Scientist: The target is an Immunity protein 30 domain-containing protein from Pseudomonas: MSLKNQLHKYSQLESNTAIDEFTDTLKKMALTGDRQYITEMLSYLDDESENVDVMKDIVGMAESFNVEDYIKAVLDSTIPLAEKSPDWLDYIIYRITNSEQYTTAYKNTLQLHSKKKEISNQLRMFLIRNPEKNKSIEFILQ

The starting antibody Fv, with heavy (HC) and light (LC) chains each numbered sequentially, is: VH: EVTLKESGPALVKPTQTLTLTCTFSGFSLTRRADGVGWIRQPPGKALEWLANINSKKHKEYNPSLKNRLTISKDTSKNQVVLTMTNMDPVDTATYYCARVEGYDRLVWGQGTMVTVSS VL: DIQMTQSPSSLSASVGDRVTITCLASEDKGATAAWYQQKPGKAPKLLIYANDHLESGVPSRFSGSGSGTDYTLTISSLQPEDFATYYCQQDDFMVITFGGGTKVEIK

A model of the two together, with the target as the first chain:
Amino acid sequence: MSLKNQLHKYSQLESNTAIDEFTDTLKKMALTGDRQYITEMLSYLDDESENVDVMKDIVGMAESFNVEDYIKAVLDSTIPLAEKSPDWLDYIIYRITNSEQYTTAYKNTLQLHSKKKEISNQLRMFLIRNPEKNKSIEFILQ
Amino acid sequence: EVTLKESGPALVKPTQTLTLTCTFSGFSLTRRADGVGWIRQPPGKALEWLANINSKKHKEYNPSLKNRLTISKDTSKNQVVLTMTNMDPVDTATYYCARVEGYDRLVWGQGTMVTVSS
Amino acid sequence: DIQMTQSPSSLSASVGDRVTITCLASEDKGATAAWYQQKPGKAPKLLIYANDHLESGVPSRFSGSGSGTDYTLTISSLQPEDFATYYCQQDDFMVITFGGGTKVEIK
Repeated sequence: MSLKNQLHKYSQLESNTAIDEFTDTLKKMALTGDRQYITEMLSYLDDESENVDVMKDIVGMAESFNVEDYIKAVLDSTIPLAEKSPDWLDYIIYRITNSEQYTTAYKNTLQLHSKKKEISNQLRMFLIRNPEKNKSIEFILQ
Repeated sequence: EVTLKESGPALVKPTQTLTLTCTFSGFSLTRRADGVGWIRQPPGKALEWLANINSKKHKEYNPSLKNRLTISKDTSKNQVVLTMTNMDPVDTATYYCARVEGYDRLVWGQGTMVTVSS
Repeated sequence: DIQMTQSPSSLSASVGDRVTITCLASEDKGATAAWYQQKPGKAPKLLIYANDHLESGVPSRFSGSGSGTDYTLTISSLQPEDFATYYCQQDDFMVITFGGGTKVEIK
């Protein structure tokens, strides 16, 4: 059974067993280092979930990948997350902009992204909600 | 203007449950990064974080005190309530509520002194 | 769980001195530091957030720096109103940890 199928199987988080299996599957995905899993992990973020610790685990496991792969996956996930789970997306962007290394990687990767215009609009909306991030967002959007 | 005001008993007996209310104005809890938290400070000692609650359903507690603490909110009244069970004289402190902005930045109320003694 | 080691625990300084306070996290959680000033009988006041962002209304002689596990607060030219206790803080997604505090006293 693929790790993607295992993650989906336990994704309803309806029992302690399901939570443990979901979290263990995240760890297995991270140990592979295969960047395809980052986008898969992020797709399970859910603003309506009562399992906030599991949501934090998703973000932490995604962040354990190398910077370039993580940033690419965040950019690829931005439009879907803006629709499904905008609060978790805000959290991810907030954390990225707390780091000079990650902010720089974000800027550089955004320049080459096929959805640069749409993602830039999401960043402008993020700046309205989080005005204290003006220096980081202005740097990204140069 | 942002204000936060702590209210509750100034004196609590050992073993009783402390209930503190934070009433706030001048801001709304709208984004996940925003919330209200509780911090205490024993006389002459360092700050100790107790609990946070965000604009949604997320609650976090100091792990060493988690089994004694409950945080809740009533957004229609702009109130956040902290309860702490089984009070002891070592829990004597000034208790602060604070606005949480951007997950990590606190804007503090004036605090209320709570003494725990027989 | 993260521990924050703040140093020094106290210092004596004169008006005009450059003061540096450090805070070390026990591990790097990708969090940022905030810094608070507290005067006797008063609530803490936010000075610096997100490592190096100056809170509105805070004098520019205050600055913050650092990343990872090592963070500093600097007062470039100490003023009479700056004698206070200073606290660092980190956040691990709404789980907050404070340093032990640094009391800055007049020499």

Colleague: Every structure and binding effect here is a computed prediction, with nothing measured at the bench.

Scientist: Does the LC Gly30→Leu + LC Ala31→Leu variant gain or lose affinity compared with the start?

Colleague: It gains a great deal of predicted affinity and becomes the working design. In this CDR-L1 loop, LC Gly30 only grazes target Arg95, and LC Ala31 has no lasting contact. LC Leu30 lies against target Glu63, Arg95 and Tyr102, with a backbone hydrogen bond to Asn98, while LC Leu31 just brushes target Arg95 and Asn98. Elsewhere, HC Tyr103 gains a hydrogen bond to target Asp90, and LC His53 loses one to the backbone of target Glu132.

Leucine can cover both an aromatic ring and the carbon stems of charged side chains, which may explain the gain, though the two changes are not separated here.

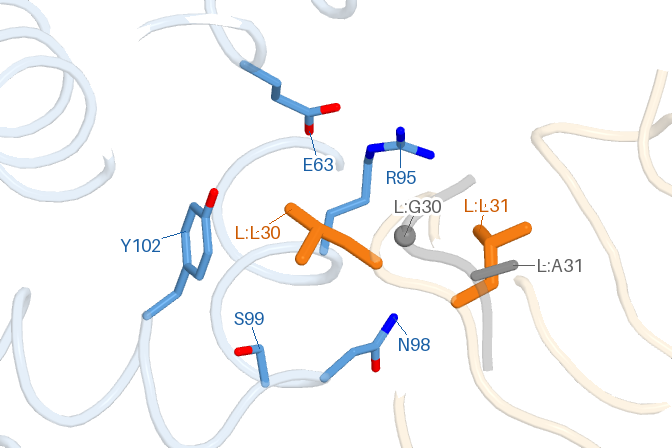
LC Gly30→Leu + LC Ala31→Leu, with old side chains gray, new ones orange, and target Glu63, Arg95, Asn98 and Tyr102 blue. These views use one predicted model apiece and draw its polar contacts as dashes; the description keeps to bonds found in a majority of the models.

Scientist: Should I expect HC Tyr103→Leu to leave binding intact, or change it?

Colleague: Change it for the worse, according to the prediction, so tyrosine stays. From CDR-H3, it rests against target Tyr91 and Tyr94 and hydrogen-bonds to Asp90. Leucine still touches both tyrosines but cannot make that bond. The binder also shifts, and LC Lys29 and LC Leu30 lose their backbone hydrogen bonds. The aromatic ring and its hydroxyl together probably help seat the antibody.

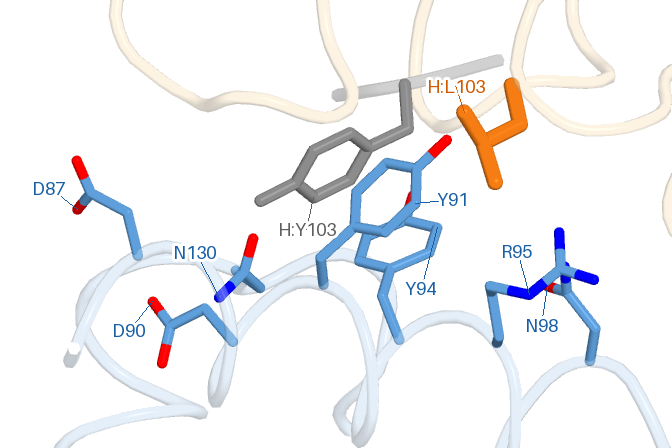
HC Tyr103→Leu near target Asp90, Tyr91 and Tyr94.

Scientist: Does HC Arg32→Leu outperform the working design?

Colleague: Yes, it is predicted to bind better, and it is kept. The CDR-H1 arginine forms salt bridges with target Asp47 and Asp87 and a hydrogen bond to the Asp47 backbone. Leucine gives those up, stays against target Asp87, and adds a backbone hydrogen bond to it and packing with Trp88. HC Arg31 gains a salt bridge to target Asp90, while HC Tyr103 loses its bond there and HC Lys57 loses its bridge to target Glu50. Nonpolar contact beside the tryptophan may be worth more than charge pairs that must compete with water.

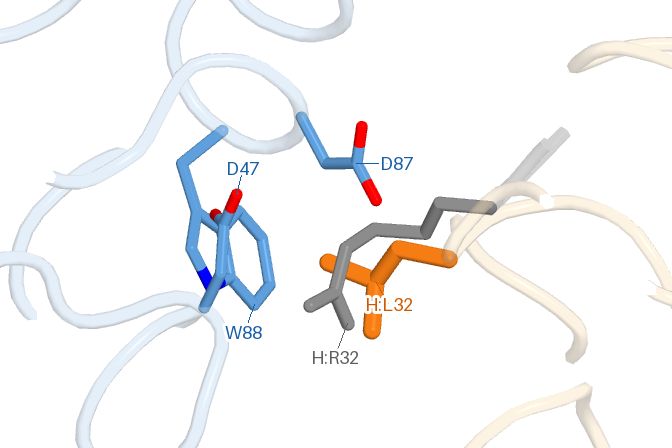
HC Arg32→Leu beside target Asp47, Asp87 and Trp88.

Scientist: Does LC Leu30→Val gain or lose affinity?

Colleague: It loses predicted affinity by a large margin, so leucine remains. Valine preserves the contacts with target Arg95, Tyr102 and Asn98 but, being a carbon shorter, no longer reaches Glu63. Heavy-chain bonds to target Asp87, Asp90 and Tyr94 also disappear. Since this variant isolates LC position 30, it suggests that leucine's reach matters, both locally and for how the other loops settle.

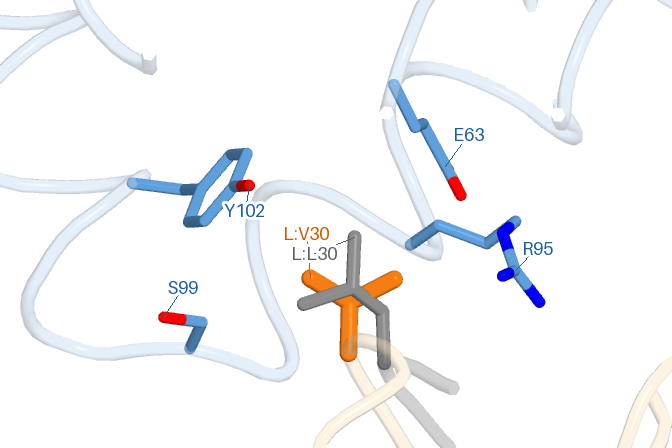
LC Leu30→Val with target Glu63, Arg95 and Tyr102.

Scientist: Would HC Lys57→Asn leave binding intact?

Colleague: Yes, modelled binding is about the same. This CDR-H2 lysine has no persistent target contact in the working design, and asparagine finds none either, so there seems little to gain or lose. The change is not carried forward.

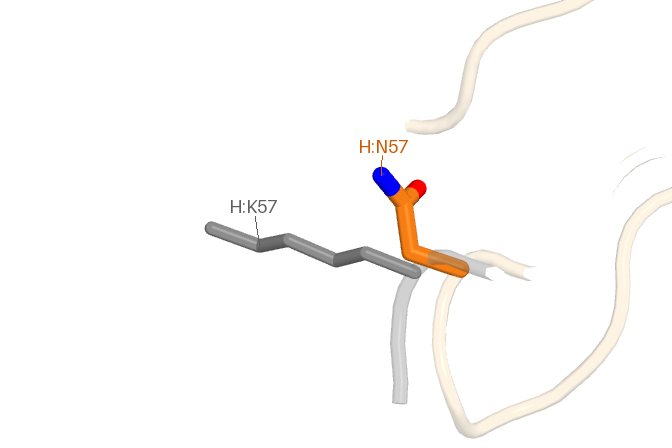
HC Lys57→Asn, with no target residue near enough to be drawn.

Scientist: Does the LC Phe93→Ser variant bind better than the working design?

Colleague: No, it underperforms in the prediction and is dropped. The CDR-L3 phenylalanine nestles among target Val52, Lys56, Trp88 and Tyr91. Serine still touches target Lys56, makes a backbone hydrogen bond with it and hydrogen-bonds to Tyr91, but the rest of the packing goes. HC Leu32 also loses its hold on target Asp87. Polar bonds apparently cannot replace a ring filling this largely hydrophobic patch.

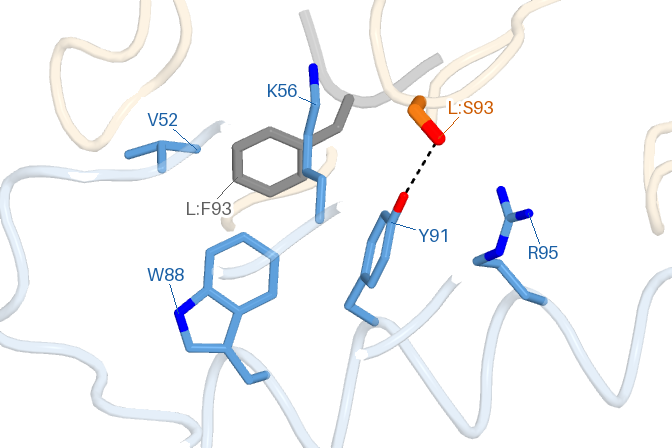
LC Phe93→Ser among target Val52, Lys56, Trp88 and Tyr91.

Scientist: Is affinity gained or lost with HC Asp104→Glu?

Colleague: Neither; computed affinity is conserved, and aspartate stays. This CDR-H3 residue hydrogen-bonds to target Tyr94 but sits near the like charge of Glu132. The longer glutamate only skims target Tyr94. Losing a bond and easing a repulsion may roughly cancel.

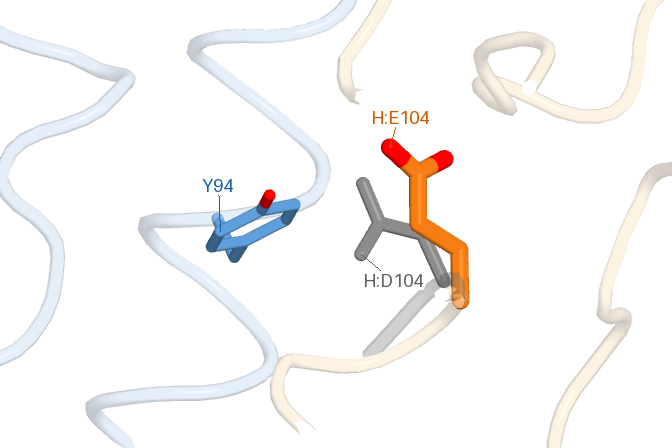
HC Asp104→Glu next to target Tyr94.

Scientist: Should I expect LC Tyr49→Arg to alter binding?

Colleague: Expect it to leave binding intact, so the working design keeps tyrosine. This framework residue leans on target Glu132. Arginine does too and adds a salt bridge, but HC Arg105 loses its own bridge to that glutamate. It looks like an exchange of partners with no net benefit.

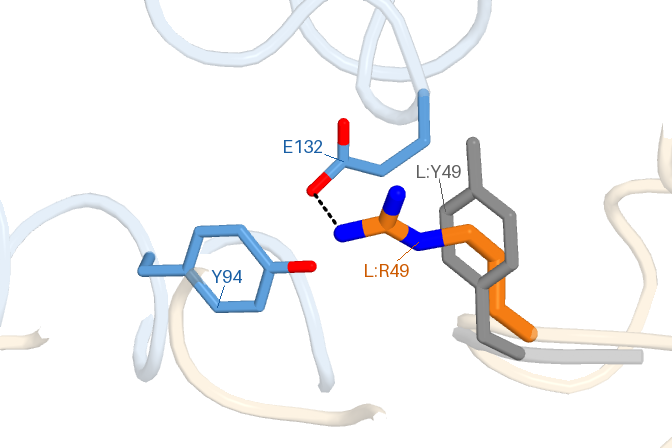
LC Tyr49→Arg with target Tyr94 and Glu132.

Scientist: Does HC Leu32→Ile + HC Arg105→Asp outperform the working design?

Colleague: No, they are predicted to perform alike, and neither change is adopted. Isoleucine reproduces leucine's contacts with target Asp87 and Trp88. In CDR-H3, the new aspartate gives up the salt bridge to target Glu132 and finds no regular partner. HC Asp104 loses both its bond to target Tyr94 and its unfavorable closeness to Glu132, while LC His53 regains its bond to that glutamate's backbone. The bridge seems dispensable, though one change could be masking the other.

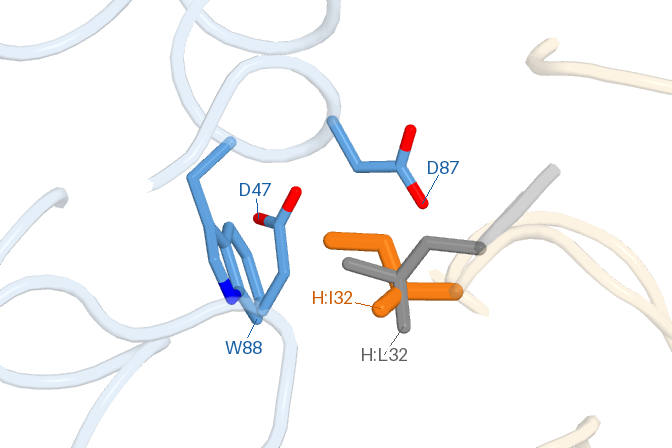
HC Leu32→Ile beside target Asp47, Asp87 and Trp88.

Scientist: Does LC Val95→Gln raise or lower affinity?

Colleague: Neither; predicted affinity holds about level. Neither side chain engages the target consistently from this CDR-L3 position, which probably explains why a switch from nonpolar to polar is tolerated. Valine is retained.

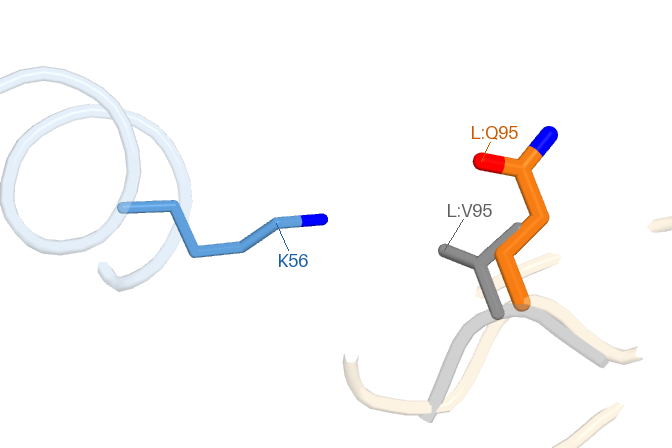
LC Val95→Gln with target Lys56.

Scientist: Will LC Lys29→Ala leave binding intact, or change it?

Colleague: Leave it intact, by the prediction. This CDR-L1 residue hydrogen-bonds to target Arg95 through its own backbone, and alanine does the same. The long charged side chain appears unnecessary, but with no gain from removing it, lysine stays.

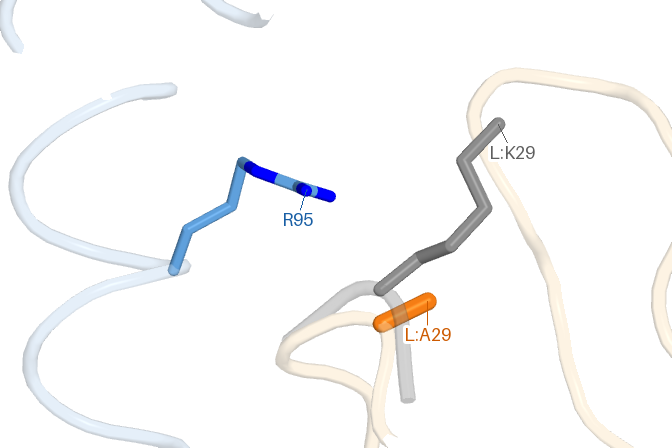
LC Lys29→Ala next to target Arg95.

Scientist: Does HC Glu60→Phe do better than the working design?

Colleague: Yes, it outperforms in modelled binding and is carried forward. The CDR-H2 glutamate makes a salt bridge with target Lys56 but lies close to the negative Asp53. Phenylalanine removes both interactions and rests against target Val52. In addition, HC His58 gains packing with target Glu50, HC Tyr103 recovers its bond to target Asp90, and LC Asp92 adds a backbone hydrogen bond to target Lys56. A neutral ring plausibly suits this spot better than an acid caught between attraction and repulsion.

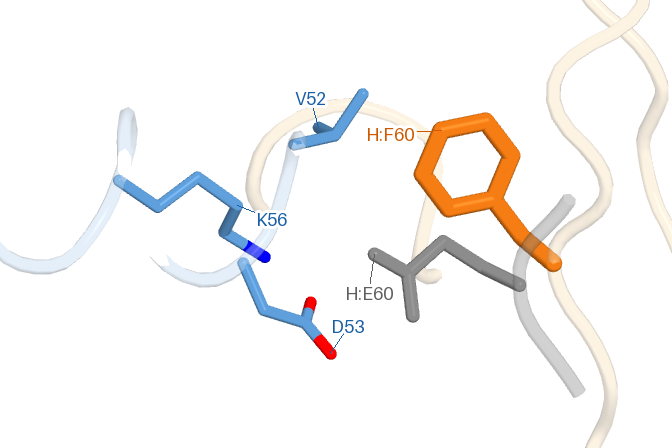
HC Glu60→Phe near target Val52, Asp53 and Lys56.

Scientist: Does the HC Tyr103→Gly variant gain or lose affinity?

Colleague: It loses predicted affinity and is set aside. With no side chain, glycine abandons the packing against target Asp90, Tyr91 and Tyr94 along with the hydrogen bond. HC Arg31 also trades its salt bridge with target Asp90 for one with Glu132. The likely cost is leaving that helical surface uncovered, perhaps with a more flexible loop as well.

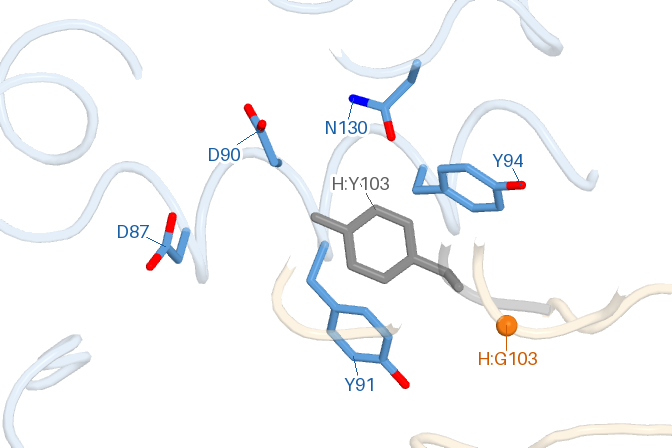
HC Tyr103→Gly with target Asp90, Tyr91 and Tyr94.

Scientist: Should I expect HC His58→Tyr + HC Tyr103→Arg to preserve binding, or change it?

Colleague: Expect a change for the worse, so neither is kept. In CDR-H2, the new tyrosine touches target Glu50 and Val52 as histidine does, with its hydrogen bond moving from the backbone of target Ser49 to that of Glu50. HC Arg103 stays against target Tyr94 but leaves Asp90 and Tyr91 to pair with Glu132, whose bridge to HC Arg105 is lost. Blaming the missing HC Tyr103 would fit the leucine and glycine variants, but the effect of HC His58→Tyr alone is unknown.

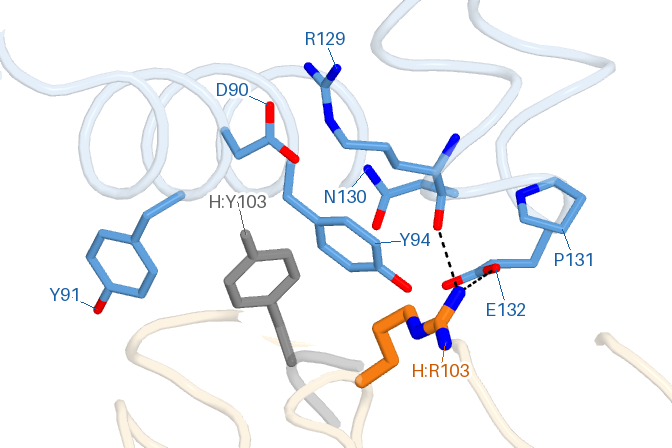
HC Tyr103→Arg among target Asp90, Tyr91, Tyr94 and Glu132.

Scientist: Which design is best overall?

Colleague: The one carrying LC Gly30→Leu + LC Ala31→Leu + HC Arg32→Leu + HC Glu60→Phe. It is predicted to bind far better than the start, and its interface is modelled with confidence.

Its sequence is: VH: EVTLKESGPALVKPTQTLTLTCTFSGFSLTRLADGVGWIRQPPGKALEWLANINSKKHKFYNPSLKNRLTISKDTSKNQVVLTMTNMDPVDTATYYCARVEGYDRLVWGQGTMVTVSS VL: DIQMTQSPSSLSASVGDRVTITCLASEDKLLTAAWYQQKPGKAPKLLIYANDHLESGVPSRFSGSGSGTDYTLTISSLQPEDFATYYCQQDDFMVITFGGGTKVEIK

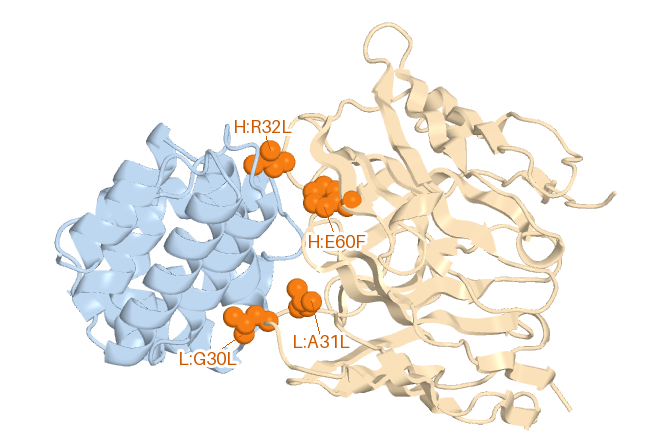
The whole final complex, with the target pale blue, the binder pale orange and side chains that differ from the start as orange spheres.

Scientist: So what does this target want from a binder?

Colleague: Although the site is rich in acids, the predictions favor well-fitted nonpolar and aromatic side chains. They favor leucine at LC 30, long enough to span target Glu63, Arg95 and Tyr102, and phenylalanine at LC 93, among target Val52, Lys56, Trp88 and Tyr91. On the heavy chain, they favor tyrosine at HC 103 against target Asp90, Tyr91 and Tyr94, leucine or perhaps isoleucine at HC 32 beside target Trp88, and phenylalanine at HC 60 on target Val52. HC 57, LC 29 and LC 95 appear more forgiving.

They argue against shortening LC Leu30, removing the rings of LC Phe93 or HC Tyr103, or placing an acid beside target Asp53. Rearranging salt bridges around target Glu132 brings no predicted gain, so they favor protecting the packing before adding charge pairs.